Scientist: A phenylalanine, flanked by an aspartate and a glycine, marks a long loop of our target, a YbhB/YbcL family Raf kinase inhibitor-like protein from Nocardia.

The target sequence is: MPNPTSHQNDVRRTPVRAELHSAAFTDHSTIPDRYSYDGGNVAPPLEWSGIPGDAAEIVLLCEDEDAPGGPFTHWLLTGIAPTATSIRAEAPPPRAVAGPNDFGEVGWSGPRPPVGDQAHRYFFRLYALDRSAGFTKDTTADVVRQAITNHVIASGTLVGLFAA

The starting minibinder, where every substitution is made, is: MLRLLKEIIEEIKREGKKFALIRNKKGYLLYLYPDGSFRPALGNPLNSKPKSNAGYYREEDEFEVVEFDEVEQ

A model of the two together, with the target as the first chain:
């Protein structure tokens, strides 16, 4: 028996902090050239913990926050199984859907900041959702960010640096 | 035939085109606009705000031109 006043009680769930790490670099350190666009251009390995047992989906987003035109998406994965705890460099997690990035490619496209800039910050953001959102291979990062705003029950952040 | 990004942008401008459909070396399709902005070739090329290049594609990068906007073909 749904009750509008009971929605205040339904938001008692505060998003918890998930831990997000990489074996390839530490937080606020340089992303190795192997993962850069002109280098090896392979996705970096990631691992995480702290996902609530009732999560239904995990989303991963990597953005260059220092891009002059606003955040530049390097990696969008949706539909990640909530029981997954890692991404291996050579394989996406089970059920993952690779979305478009701002190079106009699909999946990971590595850092390629303007030559001569200060190192750009690449924010890897992990979101655990309280429901499966049905994102597809054509769903963009902007649409994903808007759709998940009120459904995140855990999140984690890892920052990598890269200068060309 | 691969062409420099700079040359394609100049042709879009010179010919009064609204966009070009281009393909990068990995085979991905993009819409490229006269101001050098671009986006994935998804949906209508004229209804969405394109992404700034932001220096991620450089003027000497090479693309295949698939077509210029061929309105009324």
């Amino acid at each position: 028996m749904p009750n509008p006043t009971s929605h205040q009680n339904d938001v008692r769930r505060t998003p918890v902090r998930a831990e997000l790490h990489s074996a390839a670099f530490t937080d606020h350190s340089t992303i190795p050239d192997r993962y850069s666009y002109d280098g090896g251009n392979v996705a970096p390995p990631l691992e995480w913990s702290g996902i609530p047992g009732d999560a239904a989906e995990i989303v991963l987003l990597c953005e260059d926050e220092d891009a002059p035109g606003g955040p530049f998406t390097h990696w969008l994965l949706t539909g990640i199984a909530p029981t997954a705890t890692s991404i291996r460099a050579e394989a996406p997690p089970p059920r993952a859907v690779a979305g478009p990035n701002d190079f106009g490619e699909v999946g990971w496209s590595g850092p390629r900041p303007p030559v001569g800039d200060q190192a750009h910050r690449y924010f890897f953001r992990l979101y655990a959702l309280d429901r499966s959102a049905g994102f597809t291979k054509d769903t963009t990062a902007d649409v994903v960010r808007q759709a998940i705003t009120n459904h995140v029950i855990a999140s984690g952040t890892l920052v990598g640096l890269f200068a060309a | 035939m691969l062409r420099l990004l700079k040359e394609i942008i100049e042709e879009i401008k010179r010919e009064g085109k609204k966009f070009a459909l281009i393909r990068n070396k990995k085979g991905y399709l993009l819409y490229l606009y006269p101001d050098g902005s671009f986006r994935p070739a998804l949906g209508n090329p004229l209804n969405s705000k394109p992404k700034s290049n932001a220096g991620y594609y450089r003027e000497e990068d090479e693309f295949e031109v698939v077509e210029f906007d061929e309105v009324e073909q």

Colleague: That is the target's F103, in a site built mostly of loops. All structures and binding effects here are computed and would need confirming by experiment.

Scientist: Would you expect K26→I with A54→V, both in loops, to destabilise the complex?

Colleague: Yes, it is predicted to be far less stable. Originally, binder K26 forms a salt bridge with the target's E105, and binder A54 rests against the target's P68. This candidate has no reliable pose, and the pair cannot tell us which change is responsible.

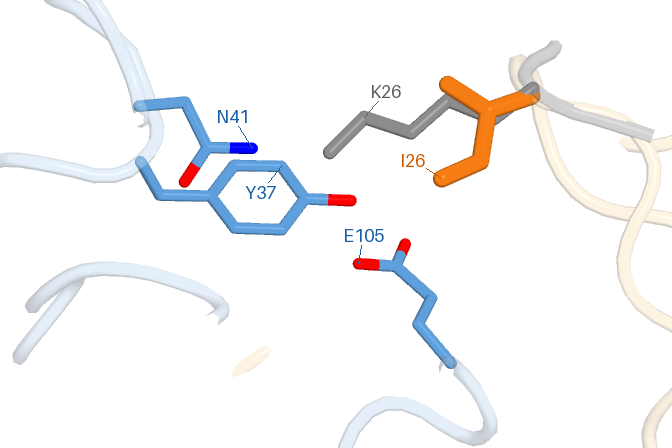
K26→I near the target's Y37, N41 and E105, with the old side chain gray, the new one orange and target residues blue. Here and below, any dashes link polar atoms that lie close in one sampled model; the text counts only contacts that most of the models share.

Scientist: Does L30→F in the second strand, with D61→T in a loop, improve binding, or is it a liability?

Colleague: It is predicted to be a serious liability. Binder L30 lies against the target's G104, and binder D61 pairs with the target's R112. No convincing pose emerges; added bulk, lost charge or both could be the cause.

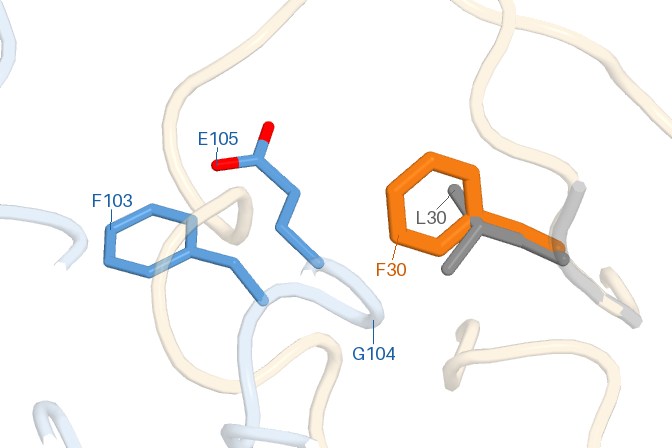
L30→F overlaid on the earlier pose, with the target's F103, G104 and E105.

Scientist: Is the loop substitution R58→Q tolerated without loss of affinity?

Colleague: No, predicted affinity falls. The arginine forms a salt bridge with the target's D38, hydrogen bonds to its P113 backbone and packs against its R112 despite their like charges. Glutamine keeps only the packing.

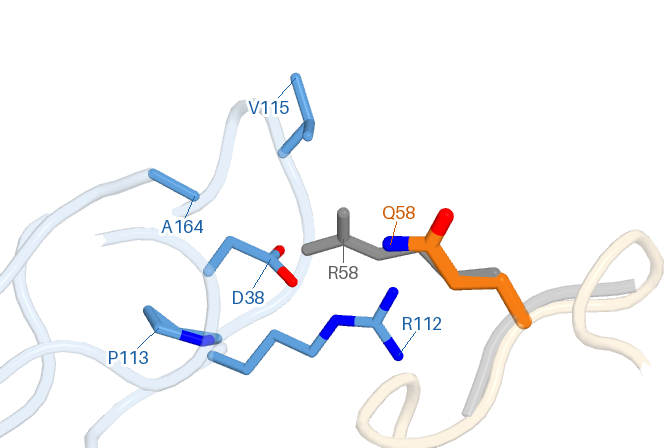
R58→Q with the target's D38, R112 and P113.

Scientist: Is the R58→E candidate predicted to bind more strongly?

Colleague: No, it is predicted to bind more weakly. Glutamate might seem a natural partner for the target's R112, but it only grazes that residue and gives up the bonds to the target's D38 and P113.

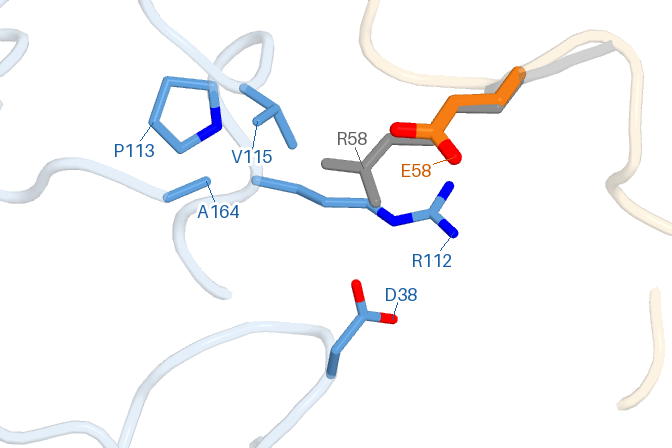
R58→E with the target's D38, R112 and P113.

Scientist: Does K26→P weaken or strengthen the association?

Colleague: It greatly weakens it in the model. Proline makes no lasting contact. Binder K25 moves against the target's E105, but binder N24 loses its hydrogen bond there and binder F38 leaves the target's F103, so the disturbance spreads.

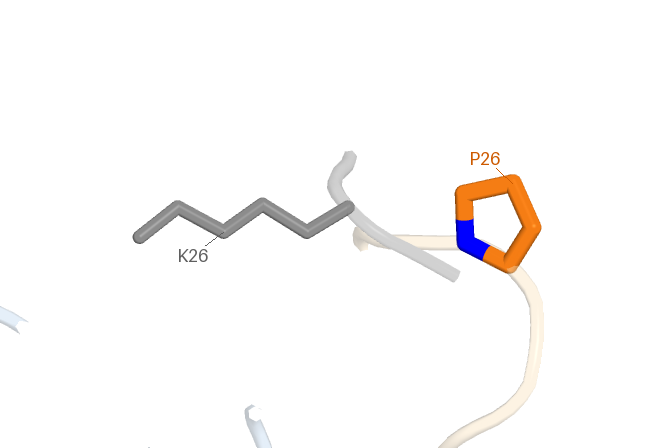
K26→P, with the old binder overlaid on the new pose and no target residue near enough to draw.

Scientist: Would you expect the loop substitutions L42→T and Y56→W to destabilise the complex?

Colleague: Yes, it is likely destabilised. Threonine loses leucine's contact with the target's P100. The tyrosine hydrogen bonds to the target's D64 and Y122 and packs among its F72, H74, F103, R112 and P113. Tryptophan keeps the contacts with F72, F103 and R112, including a backbone hydrogen bond, but trades the rest for the target's A67 and P68. Either substitution could be costly.

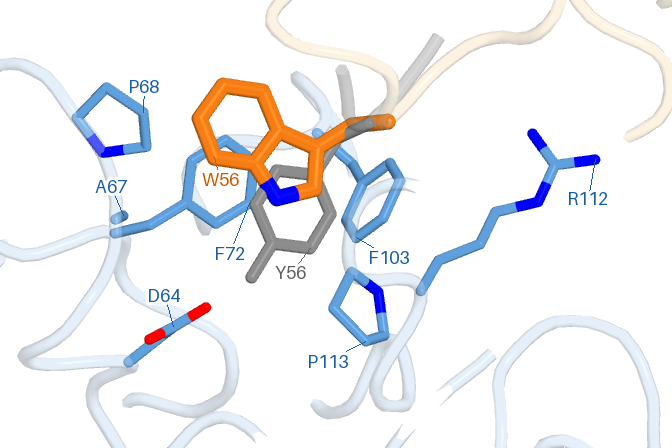
Y56→W with the target's D64, A67, P68, F72, F103 and R112.

Scientist: Does N24→Q, in the first strand, help binding or hurt it?

Colleague: It is predicted to hurt badly. Asparagine hydrogen bonds to the target's E105, whereas glutamine yields no dependable pose. The amide is the same, so reach probably matters.

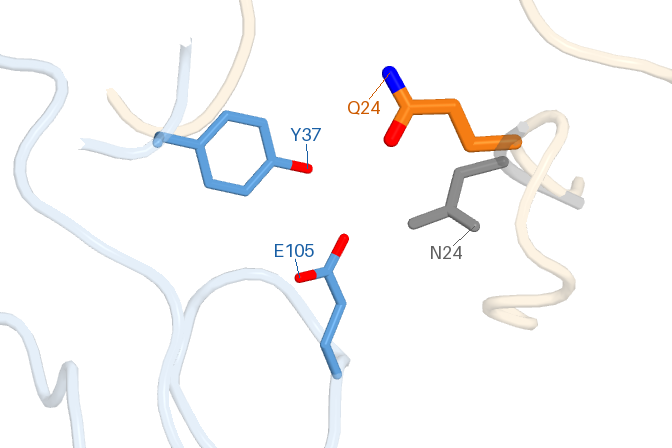
N24→Q overlaid on the earlier pose, with the target's Y37 and E105.

Scientist: Is K26→W tolerated?

Colleague: No, much of the predicted affinity is lost. Tryptophan settles against the target's Y37 and N41, and binder K25 pairs with the target's D38. These gains apparently cannot replace the lysine's contact with the target's E105.

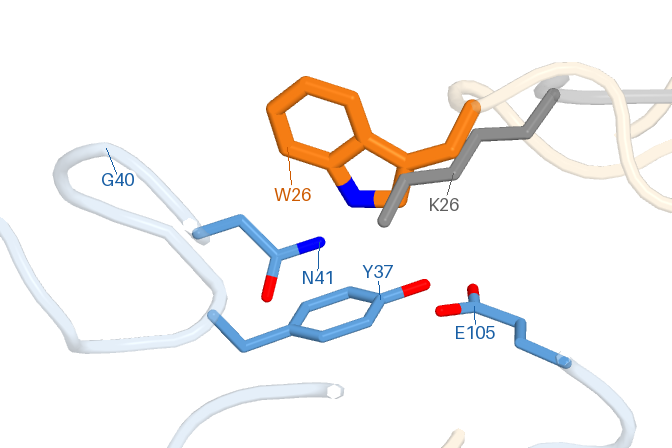
K26→W with the target's Y37, N41 and E105.

Scientist: Is the candidate with L42→D and Y56→Q predicted to bind more strongly?

Colleague: Yes, it is predicted to, and it replaces the starting design as the incumbent. Aspartate loses the contact with the target's P100. Glutamine drops tyrosine's side-chain hydrogen bonds but still touches the target's F72 and F103 and keeps the backbone bond to its R112. Meanwhile, binder N44 bonds to the target's D138 backbone, and binder N47 meets the target's T140. That added surface may explain the gain, though neither substitution can be credited alone.

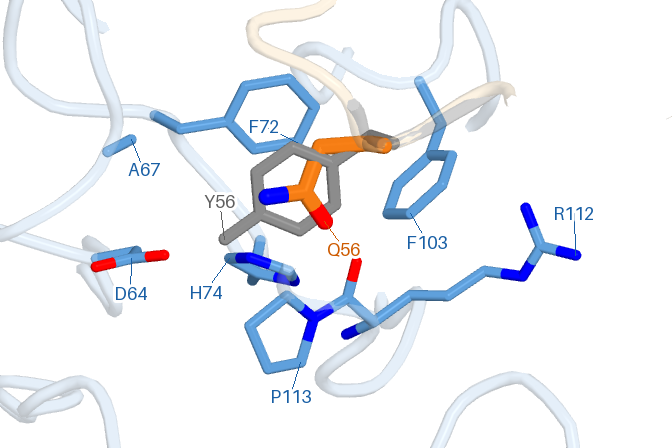
Y56→Q with the target's D64, F72, H74, F103 and R112.

Scientist: Does R58→K weaken or strengthen this incumbent's association?

Colleague: It sharply weakens the predicted association. Lysine keeps the contacts with the target's R112 and P113 but misses its D38, and the binder lets go of the target's D138 and T140. Positive charge alone seems insufficient; arginine's longer reach and broad tip may be needed.

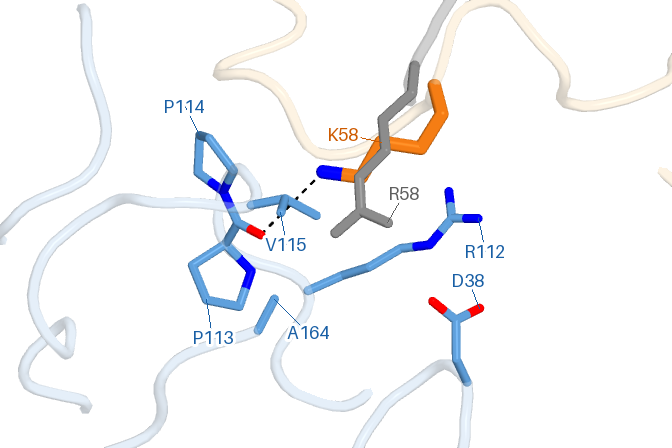
R58→K with the target's D38, R112 and P113.

Scientist: Would you expect A54→V alone to destabilise the complex?

Colleague: Yes, it is likely much less stable. In this incumbent, alanine touches the target's F72. Valine meets the target's P68 instead, and the contacts with its D138 and T140 vanish. The branched side chain may nudge the binder out of position.

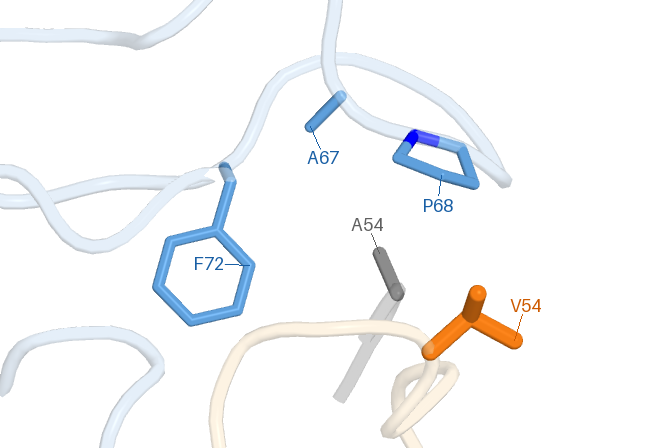
A54→V with the target's A67, P68 and F72.

Scientist: Is Q56→T an improvement or a liability?

Colleague: It improves predicted binding and joins L42→D in the new incumbent. Threonine touches the target's F72 and F103 and keeps the backbone bond to its R112, as glutamine does, while binder K51 loses its salt bridge to the target's D102. The contacts do not explain the gain; perhaps a shorter side chain is easier to hold in place.

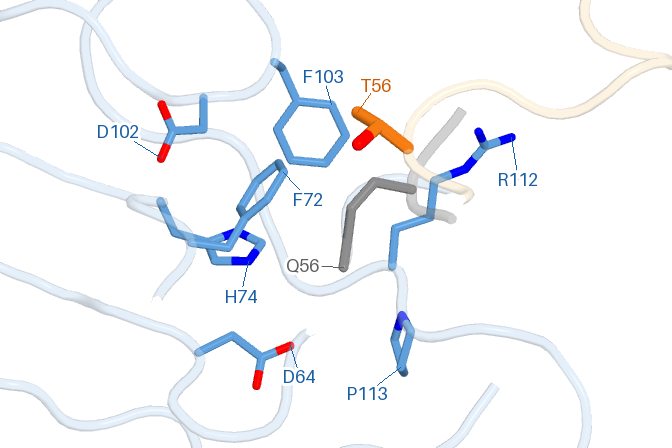
Q56→T with the target's F72, F103 and R112.

Scientist: Are R58→Q and D61→W tolerated together?

Colleague: No, predicted affinity drops steeply, and no trustworthy pose remains. The pair removes the charges that bridge to the target's D38 and R112. R58→Q is already unfavorable in the starting design, but tryptophan's share is unresolved.

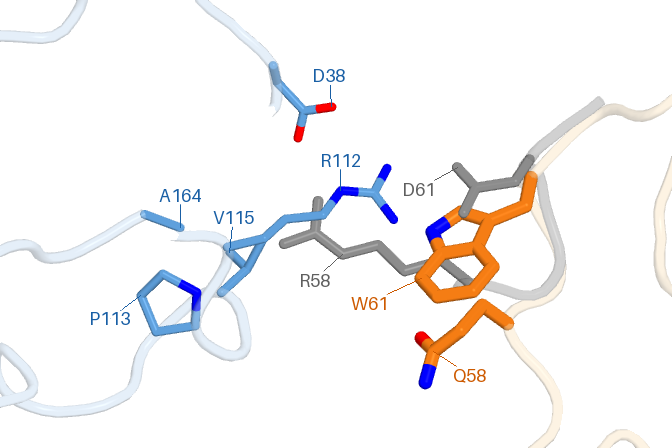
R58→Q and D61→W overlaid on the earlier pose, with the target's D38, R112 and P113.

Scientist: Is K26→I alone predicted to give stronger binding?

Colleague: No, the prediction is for far weaker binding, with no settled pose. Here the lysine lies against the target's E105 without a salt bridge, so its length and nearby positive charge may matter even without close pairing.

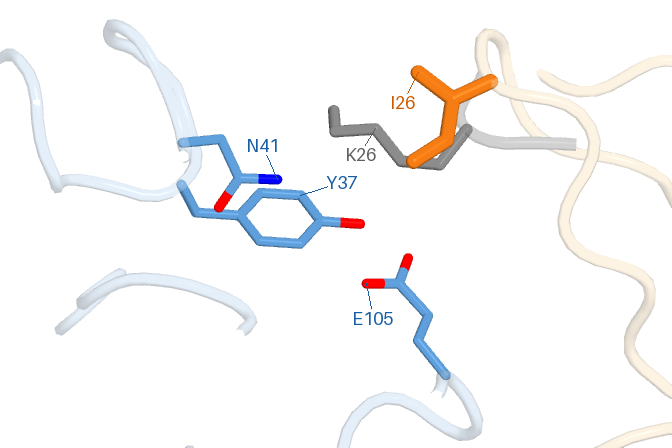
K26→I overlaid on the earlier pose, with the target's Y37, N41 and E105.

Scientist: Does F38→K, in the third strand, weaken or strengthen the association?

Colleague: It is expected to weaken it greatly. The binder's phenylalanine packs against the target's F103, and lysine gives no credible pose. A flexible, charged chain is probably a poor replacement for that ring, even near the target's acidic D102.

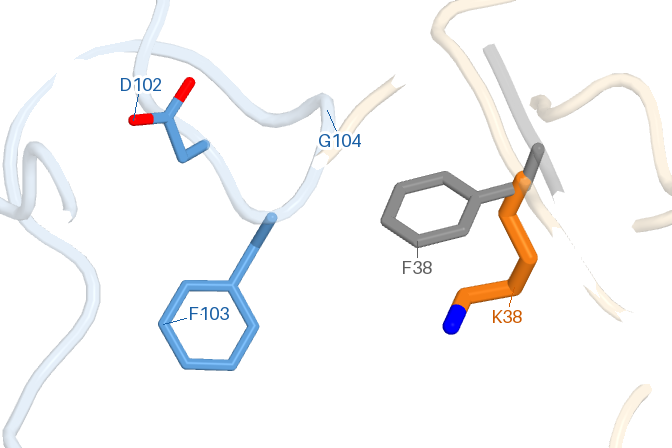
F38→K overlaid on the earlier pose, with the target's D102, F103 and G104.

Scientist: Would you expect F38→Y to destabilise the complex?

Colleague: No, it is likely stabilised, and this candidate becomes the incumbent. Tyrosine keeps the ring against the target's F103 and adds a hydrogen bond to its D102 backbone, plausibly securing the loop. Binder K51 also regains its salt bridge to the target's D102, and binder K26 reaches the target's Y37.

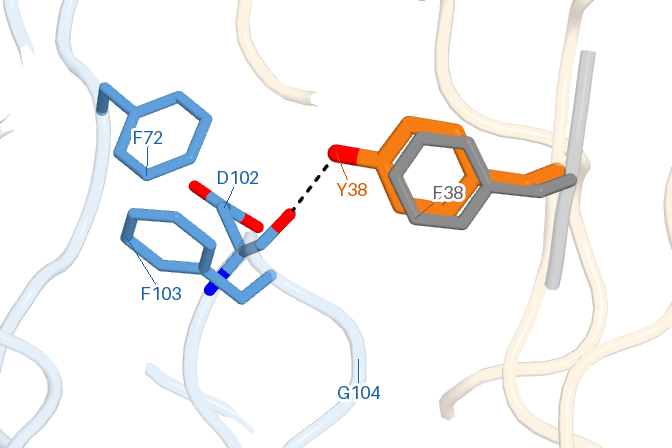
F38→Y with the target's F72, D102, F103 and G104.

Scientist: Is K26→E a benefit or a liability?

Colleague: It is a major predicted liability. Lysine now touches the target's Y37 and forms a salt bridge with its E105. Glutamate leaves the pose uncertain, perhaps because it sets one acid against another.

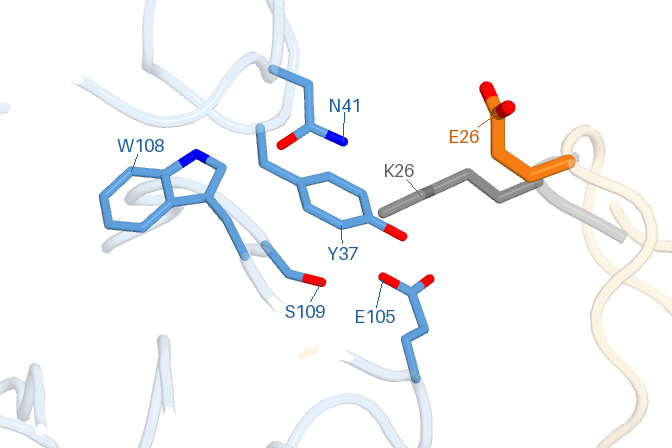
K26→E overlaid on the earlier pose, with the target's Y37, N41 and E105.

Scientist: Is L30→Y tolerated without loss of affinity?

Colleague: No, the computed loss is large. Leucine fits against the target's G104, whereas tyrosine meets its P68 in a different pose. Glycine lets the binder approach closely, probably leaving little room for a ring, which also fits the earlier L30→F candidate.

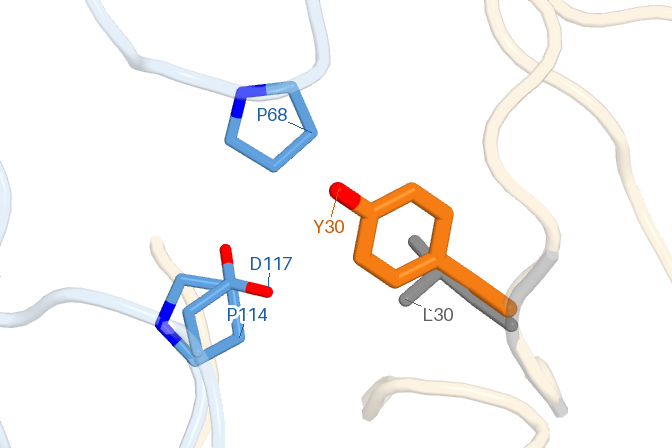
L30→Y, with the old binder overlaid on the new pose, and the target's P68, P114 and D117.

Scientist: Which design is best overall?

Colleague: The incumbent carrying F38→Y, L42→D and Y56→T. It is predicted to bind far better than the start, with a confidently modelled interface.

Its sequence is: MLRLLKEIIEEIKREGKKFALIRNKKGYLLYLYPDGSYRPADGNPLNSKPKSNAGTYREEDEFEVVEFDEVEQ

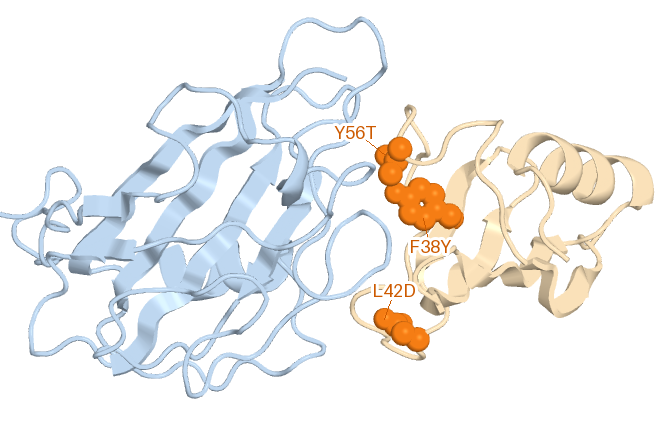
The final complex, with the target pale blue, the binder pale orange and side chains that differ from the start as orange spheres.

Scientist: What does this target want from a binder?

Colleague: The predictions favor a close fit along the target's loop from D102 to V106. Binder Y38 offers a ring and a hydroxyl, binder Y57 also grips the target's F103, and binder L30 covers its G104. The target's E105 is best met by asparagine at binder position 24 and lysine at 26, with binder Y28 alongside.

Nearby, they favor alanine at binder position 54, compact threonine at 56, and arginine at 58 to reach the target's D38. Binder D61 pairs with the target's R112, and binder N44 and N47 extend the interface to its D138 and T140, though the individual value of these residues, like that of binder D42, is untested.

They argue against replacing binder K26 or R58, lengthening position 24, enlarging 30 or 54, and giving up the ring at 38.